Q: A phenylalanine on one of the target's helices lies within the modelled binding site. The target is a STAS/SEC14 domain-containing protein from Asticcacaulis, and the binder is a nanobody, each numbered sequentially along the chain shown.

Target: MRSRLIFSIDEEQKRITVRYIGDISGNEIVTELTKHLESVGDVWLYDMTFDMRRFEGFVPFEELARLAKHWATIAQGRDVGRKVAIVSNDPLVLARANAYSIEFPTRSFRIFQDMADADLWLDGELTESAAKLVS

Starting nanobody: QVQLQESGGGLVQPGGSLRLSCAASGLTGSVNFMSWYRQAPGKERELVATTLLSSDATQYADSVKGRFTISRDNAKNTVSLQMNSLKPEDTAVYYCNLEELFGSGFGTYWGQGTQVTVSS

Folding the sequences together gives this model.
Amino acid sequence: MRSRLIFSIDEEQKRITVRYIGDISGNEIVTELTKHLESVGDVWLYDMTFDMRRFEGFVPFEELARLAKHWATIAQGRDVGRKVAIVSNDPLVLARANAYSIEFPTRSFRIFQDMADADLWLDGELTESAAKLVS
Amino acid sequence: QVQLQESGGGLVQPGGSLRLSCAASGLTGSVNFMSWYRQAPGKERELVATTLLSSDATQYADSVKGRFTISRDNAKNTVSLQMNSLKPEDTAVYYCNLEELFGSGFGTYWGQGTQVTVSS
Repeated sequence: MRSRLIFSIDEEQKRITVRYIGDISGNEIVTELTKHLESVGDVWLYDMTFDMRRFEGFVPFEELARLAKHWATIAQGRDVGRKVAIVSNDPLVLARANAYSIEFPTRSFRIFQDMADADLWLDGELTESAAKLVS
Repeated sequence: QVQLQESGGGLVQPGGSLRLSCAASGLTGSVNFMSWYRQAPGKERELVATTLLSSDATQYADSVKGRFTISRDNAKNTVSLQMNSLKPEDTAVYYCNLEELFGSGFGTYWGQGTQVTVSS
């Protein structure tokens, strides 16, 4: 299967889902994600899910910082409290979770093992005790 | 100050083995990843293997799976890359990389590189 990002948008619920497939590089991830996010009006109002269950790579901290710079330009701090769910069972992804909060300090991040729990959290139906949070 | 010391490169025949080592000192972060990258002439630097220093979690490039093994040594903050069944296409400069996470940011550090040449 070809490596790619799959970008989906639900404008009614203000949700974006991004699926990572295969060993797509950190550089390509940040480039493609930036393009997609720039195409969405009022994108800072969206909650997001990053489905990394089929991801066979990782994003180096330097590339994450590059994405954070682009996001800061797009959002300009207007995304306070917007939720970001990361879905993965990869211990390396779990260990990197604190970098997401450091690089995107205005957003709320949580890690889940399946999409259903992520959706419940975005719906406001999960408390912190129902999800594993890596700090 | 973080310092990385690499060793173990050299010349080897196809089918041979080499073991690279990288020792890190001066670490202050709470989460540390050590990785091996390689760069062949005319190509971009590519990930070979990565590990989290606090656990046994590892990841490998598809091109080296089953042949290369990253491991942590008892020598504290030292990782090794055992490279078996070497092929001419493994010829590259191999770089040790460390990523540290701090409460206010991150650090990324690179070794000077060690040449691996696989040639008959």

How does the nanobody meet that ring?

A: Every structure and binding verdict here is a prediction from a modelled interface, not a measurement. The ring is target Phe61, and binder Phe33 in CDR1 and Glu99, Leu101 and Phe106 in CDR3 gather around it. Glu99 also hydrogen-bonds to its backbone and forms a salt bridge with target Arg96. CDR2 meets the target's Glu56 to Phe58 loop and the helix bearing Pro91, Leu92 and Ala95.

Q: Does the swap p.Phe106Leu disrupt the binder's association with the target?

A: No, it is predicted to promote association, and this variant becomes the working design. The phenylalanine lies against target Phe61, Glu62, Ala65 and Glu103. Leucine keeps Phe61 and Glu103 but trades the others for target Ala99 and Ile102. A smaller, branched side chain may fit that nonpolar helical surface better.

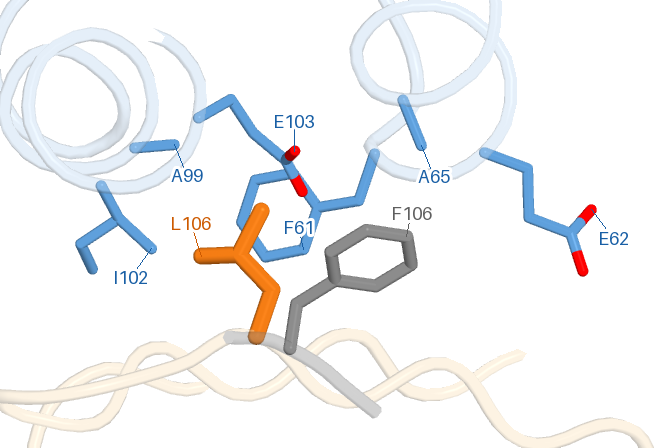
The swap p.Phe106Leu, with the old side chain gray, the new one orange, and target Phe61, Glu62, Ala65, Ala99, Ile102 and Glu103 blue. In every panel, a dashed line is a polar contact in that particular model; some don't hold up in repeat predictions, and the text doesn't count them.

Q: Is p.Phe102Leu deleterious to binding?

A: No, it is computed to be neutral, so the working design stands. Binder Phe102 in CDR3 only grazes target Ile102, and leucine makes no lasting contact. Binder Leu101 also loses its contact with target Asn98, at no apparent cost.

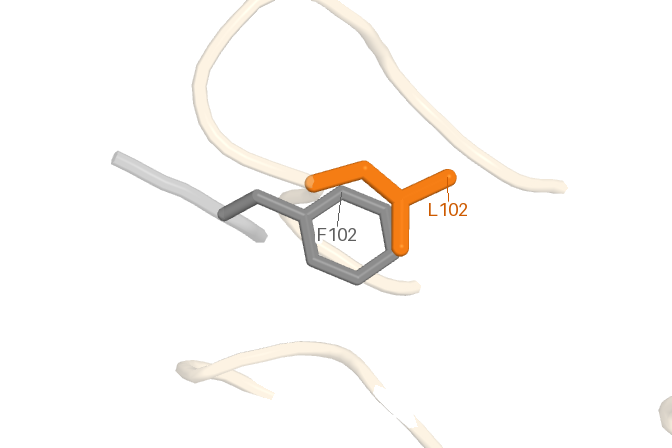
The swap p.Phe102Leu, with no target residue near enough to draw.

Q: What's p.Phe33Trp + p.Leu52Glu + p.Glu100Tyr + p.Leu101Tyr likely to do to binding?

A: It is expected to diminish it sharply, and is dropped. Beforehand, binder Phe33 nestles among target Phe61, Leu92, Ala95 and Arg96. Binder Leu52 meets target Ala95, Glu100 skims target Phe61, and Leu101 covers target Asn98 and Ala99. The variant cannot be placed reliably. Larger rings may crowd the site, and glutamate puts charge beside a nonpolar residue, but no single swap can be blamed.

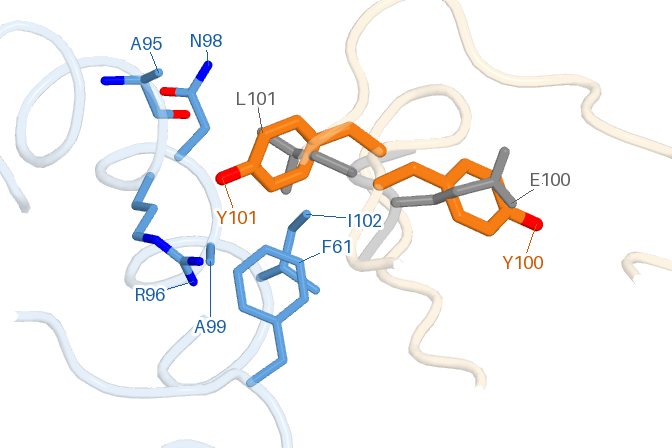
The swaps p.Glu100Tyr + p.Leu101Tyr, laid onto the earlier pose beside target Phe61, Arg96, Asn98 and Ala99.

Q: Does p.Phe33Trp + p.Thr50Arg + p.Glu99Asp + p.Leu101Val make the association less stable?

A: Yes, the modelled association becomes far less stable, so none of these is kept. No dependable binding arrangement emerges. Tryptophan again enlarges position 33, and a long, charged arginine replaces CDR2's Thr50 against target Phe58. The shorter side chains at binder positions 99 and 101 might fall short of target Arg96 and Ala99. Any of these could contribute.

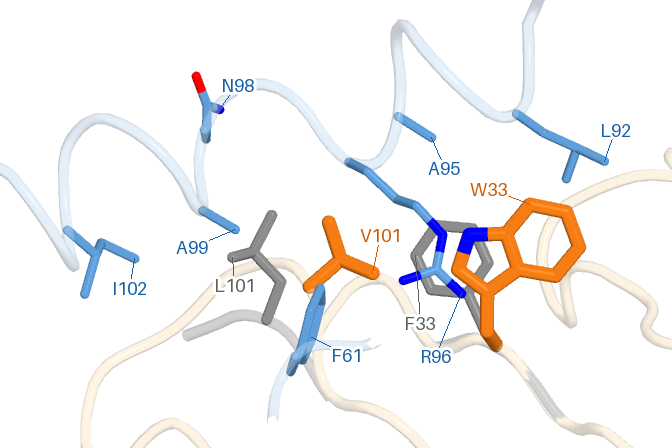
The swaps p.Phe33Trp + p.Leu101Val, laid onto the earlier pose near target Phe61, Leu92, Arg96 and Ala99.

Q: Does p.Glu99Trp disrupt the association?

A: Yes, severely in the prediction, and it is set aside. Glutamate engages both the backbone of target Phe61 and the positive charge of target Arg96. With tryptophan, the binder's placement becomes uncertain. A bulky, neutral ring cannot form the salt bridge and probably fits the space poorly.

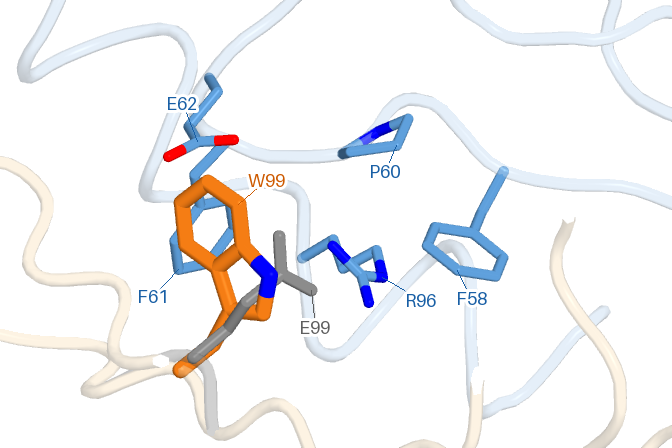
The swap p.Glu99Trp, laid onto the earlier pose among target Pro60, Phe61, Glu62 and Arg96.

Q: Is p.Thr50Ser + p.Leu52Val + p.Gly105Asp + p.Gly107Pro deleterious to binding?

A: Yes, it is predicted to be strongly deleterious, leaving the working design unchanged. The CDR2 swaps trim side chains resting on target Phe58 and Ala95. The CDR3 glycines only brush target Ile102 and Phe61, but may allow backbone shapes that aspartate and proline resist. Without a trustworthy model of the new complex, both explanations remain guesses.

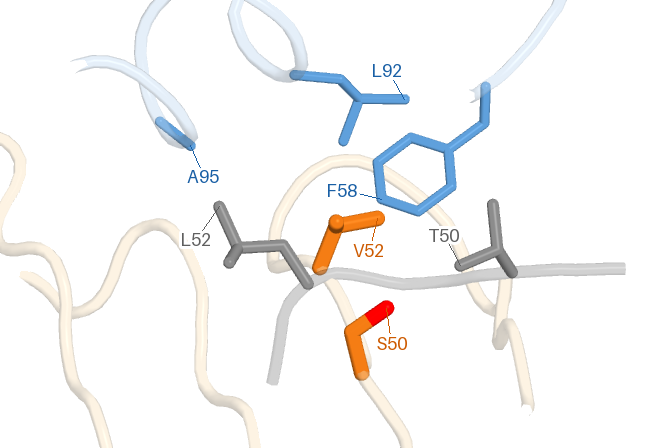
The swaps p.Thr50Ser + p.Leu52Val, with target Phe58, Leu92 and Ala95.

Q: What's p.Glu100Thr likely to do to binding?

A: It is expected to enhance it, and joins Leu106 in the working design. Both old and new side chains only skim target Phe61, so the contacts don't explain the gain. Threonine, branched near the backbone, might steady CDR3 between binder Glu99 and Leu101.

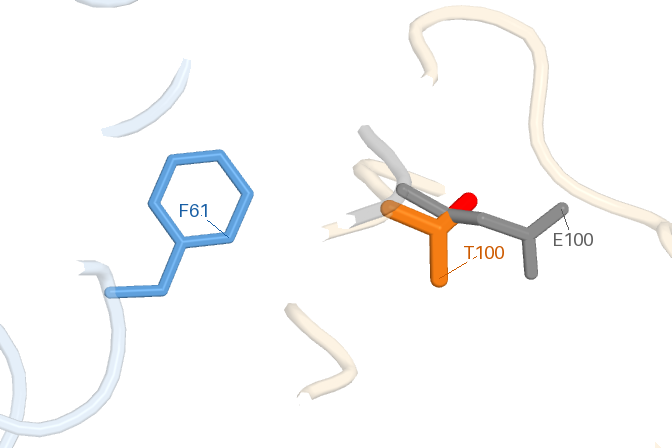
The swap p.Glu100Thr, beside target Phe61.

Q: With binder Thr100 in place, does p.Phe102Leu make the association less stable?

A: No, computed stability is about the same, and the swap is not adopted here. The glancing contact with target Ile102 disappears again, which suggests that this binder ring contributes little.

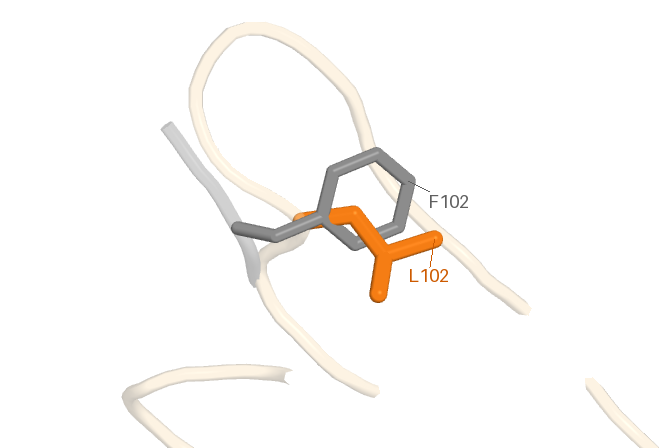
The swap p.Phe102Leu, with no target residue within drawing range.

Q: Does p.Leu52Tyr + p.Thr58Arg + p.Leu101Ile + p.Leu106Ser disrupt the association?

A: Yes, the predicted disruption is large, and the variant is discarded. In the working design, binder Leu52 touches target Ala95 and Thr58 grazes target Leu92, while the CDR3 leucines share target Phe61 and Ala99. The variant has no convincing placement. Small, polar serine could forfeit nonpolar packing, though reshaping position 101 or enlarging the CDR2 residues may matter too.

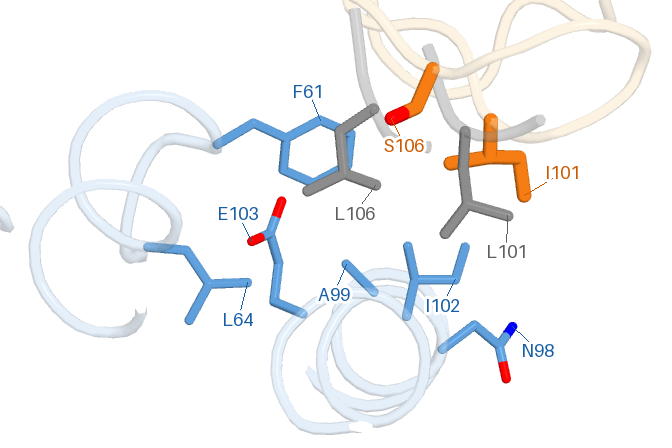
The swaps p.Leu101Ile + p.Leu106Ser, laid onto the earlier pose against target Phe61, Ala99, Ile102 and Glu103.

Q: Is p.Thr100Gly deleterious to binding?

A: Yes, it is computed to be highly deleterious, so threonine stays. Contact with target Phe61 is marginal either way and cannot account for the loss. Glycine may leave CDR3 too flexible, which would fit a role for this position in shaping the loop.

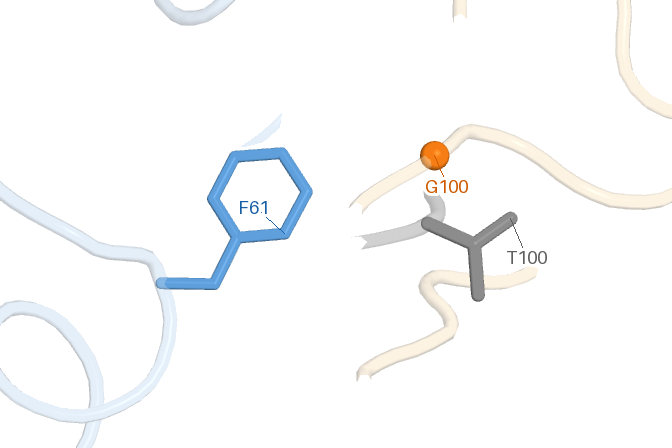
The swap p.Thr100Gly, next to target Phe61.

Q: What's p.Ser55Gly + p.Gln59Arg + p.Phe102Leu + p.Ser104Lys likely to do to binding?

A: It is predicted to enhance it, and all four swaps enter the working design. In CDR2, Gln59 hydrogen-bonds to the backbone of target Glu56. Arginine keeps that bond, also bonds to the backbone of target Gly57, forms a salt bridge with target Asp90 and leans on target Leu92. Its long stem and positive tip seem suited to this mixed surface.

Binder position 55 still makes no lasting contact, position 104 still grazes target Ile102, and position 102 loses its own light touch there. Elsewhere, binder Thr50 gains target Leu92, and binder Leu101 loses target Asn98. Arginine offers a plausible explanation, but no variant isolates it.

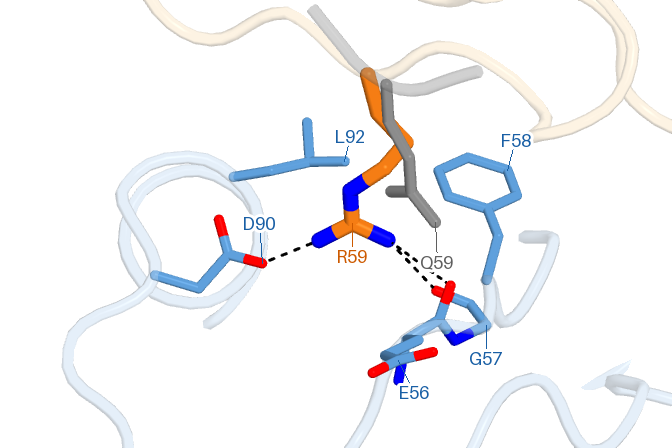
The swap p.Gln59Arg, with target Glu56, Gly57, Phe58, Asp90 and Leu92.

Q: Does p.Glu99Gln make the association less stable?

A: Yes, much less stable in the model, so glutamate is retained. Glutamine keeps the packing and backbone hydrogen bond at target Phe61 and adds target Pro60, but the salt bridge to target Arg96 is gone. Other packing shifts: binder Val31 and Leu52 gain target Ala95, for example, while binder Leu101 loses target Ile102. Because glutamine is nearly the same size as glutamate, the missing charge is the likeliest cause, consistent with the tryptophan result.

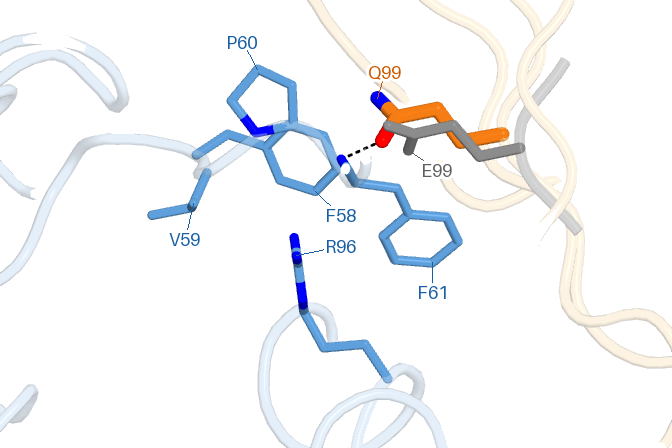
The swap p.Glu99Gln, with target Phe58, Pro60, Phe61 and Arg96.

Q: Does p.Glu99Trp + p.Thr100Val + p.Leu101Phe + p.Gly105Asn disrupt the association?

A: Yes, it is expected to disrupt it badly, and is not carried forward. The new contacts are too uncertain to describe. The swaps remove the charge facing target Arg96, put a ring where leucine meets target Phe61, Ala99 and Ile102, and alter CDR3 positions that only brush the target. Tryptophan at 99 is already very damaging alone, so this says little about the others.

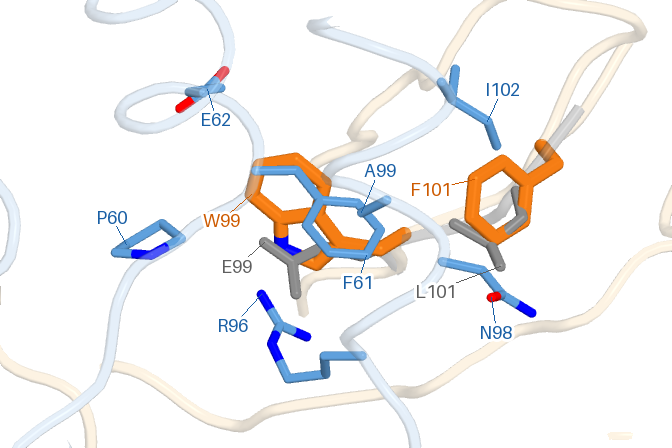
The swaps p.Glu99Trp + p.Leu101Phe, laid onto the earlier pose by target Phe61, Arg96, Ala99 and Ile102.

Q: Is p.Phe33Tyr + p.Arg59Pro + p.Leu101Phe + p.Leu106Thr deleterious to binding?

A: Yes, it is predicted to be very deleterious, and the working design holds. No reliable complex emerges. Proline cannot reproduce arginine's hydrogen bonds or its pairing with target Asp90, and the other swaps add bulk or polarity around target Phe61. Their effects cannot be separated.

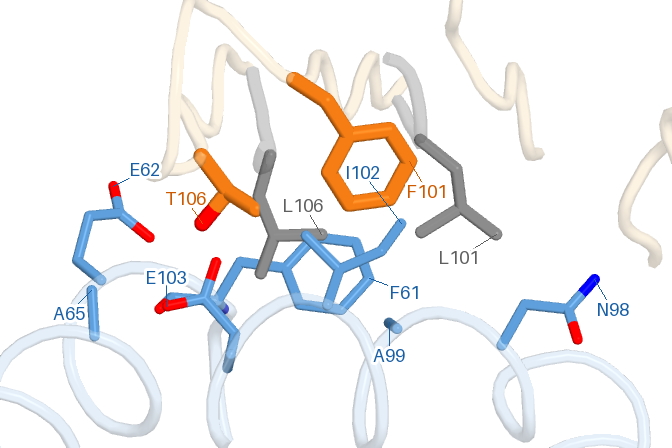
The swaps p.Leu101Phe + p.Leu106Thr, with target Phe61, Ala99, Ile102 and Glu103.

Q: What's p.Thr50Leu likely to do to binding?

A: It is expected to diminish it, so threonine remains. Both side chains lie against target Phe58 and Leu92, but with leucine, binder Ala57 loses target Pro91. The extra bulk may nudge CDR2 away from that helix.

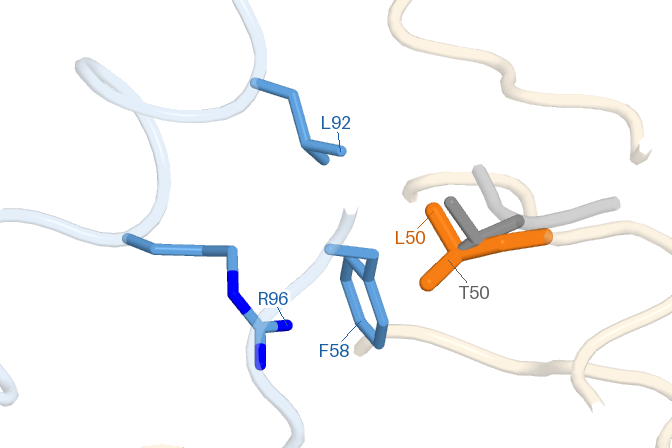
The swap p.Thr50Leu, with target Phe58, Leu92 and Arg96.

Q: Which design comes out best overall?

A: The one carrying p.Ser55Gly + p.Gln59Arg + p.Glu100Thr + p.Phe102Leu + p.Ser104Lys + p.Phe106Leu. Its interface is modelled with confidence, and its predicted binding is far better than the starting nanobody's.

Final nanobody: QVQLQESGGGLVQPGGSLRLSCAASGLTGSVNFMSWYRQAPGKERELVATTLLSGDATRYADSVKGRFTISRDNAKNTVSLQMNSLKPEDTAVYYCNLETLLGKGLGTYWGQGTQVTVSS

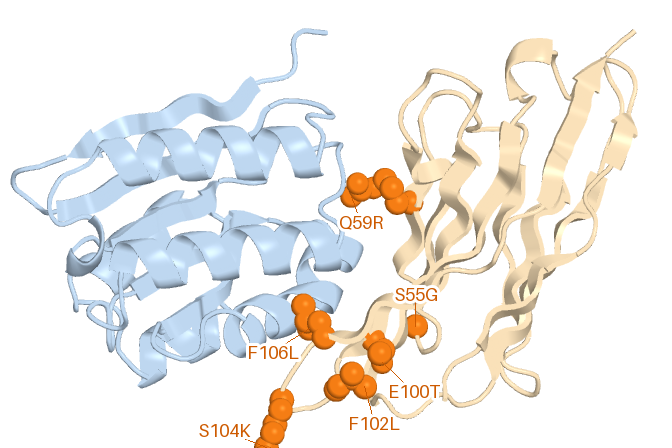
The whole final complex, with the target pale blue, the binder pale orange, and side chains that differ from the start as orange spheres.

Q: So what does this target want from a binder?

A: The predictions favor nonpolar side chains around target Phe61 and the neighboring helix, supplied by binder Phe33, Leu101 and Leu106, with a negatively charged Glu99 facing target Arg96. They favor threonine at binder position 100, perhaps for loop shape, and threonine over leucine at 50, against target Phe58. Binder Arg59 appears to suit target Asp90 and the nearby loop backbone, though its evidence comes from grouped swaps. Binder position 102 accepts phenylalanine or leucine.

They argue against removing the binder's charge at 99, putting glycine at 100 or adding bulk at 50. Every variant that changes several packing residues at once is also predicted to bind far worse.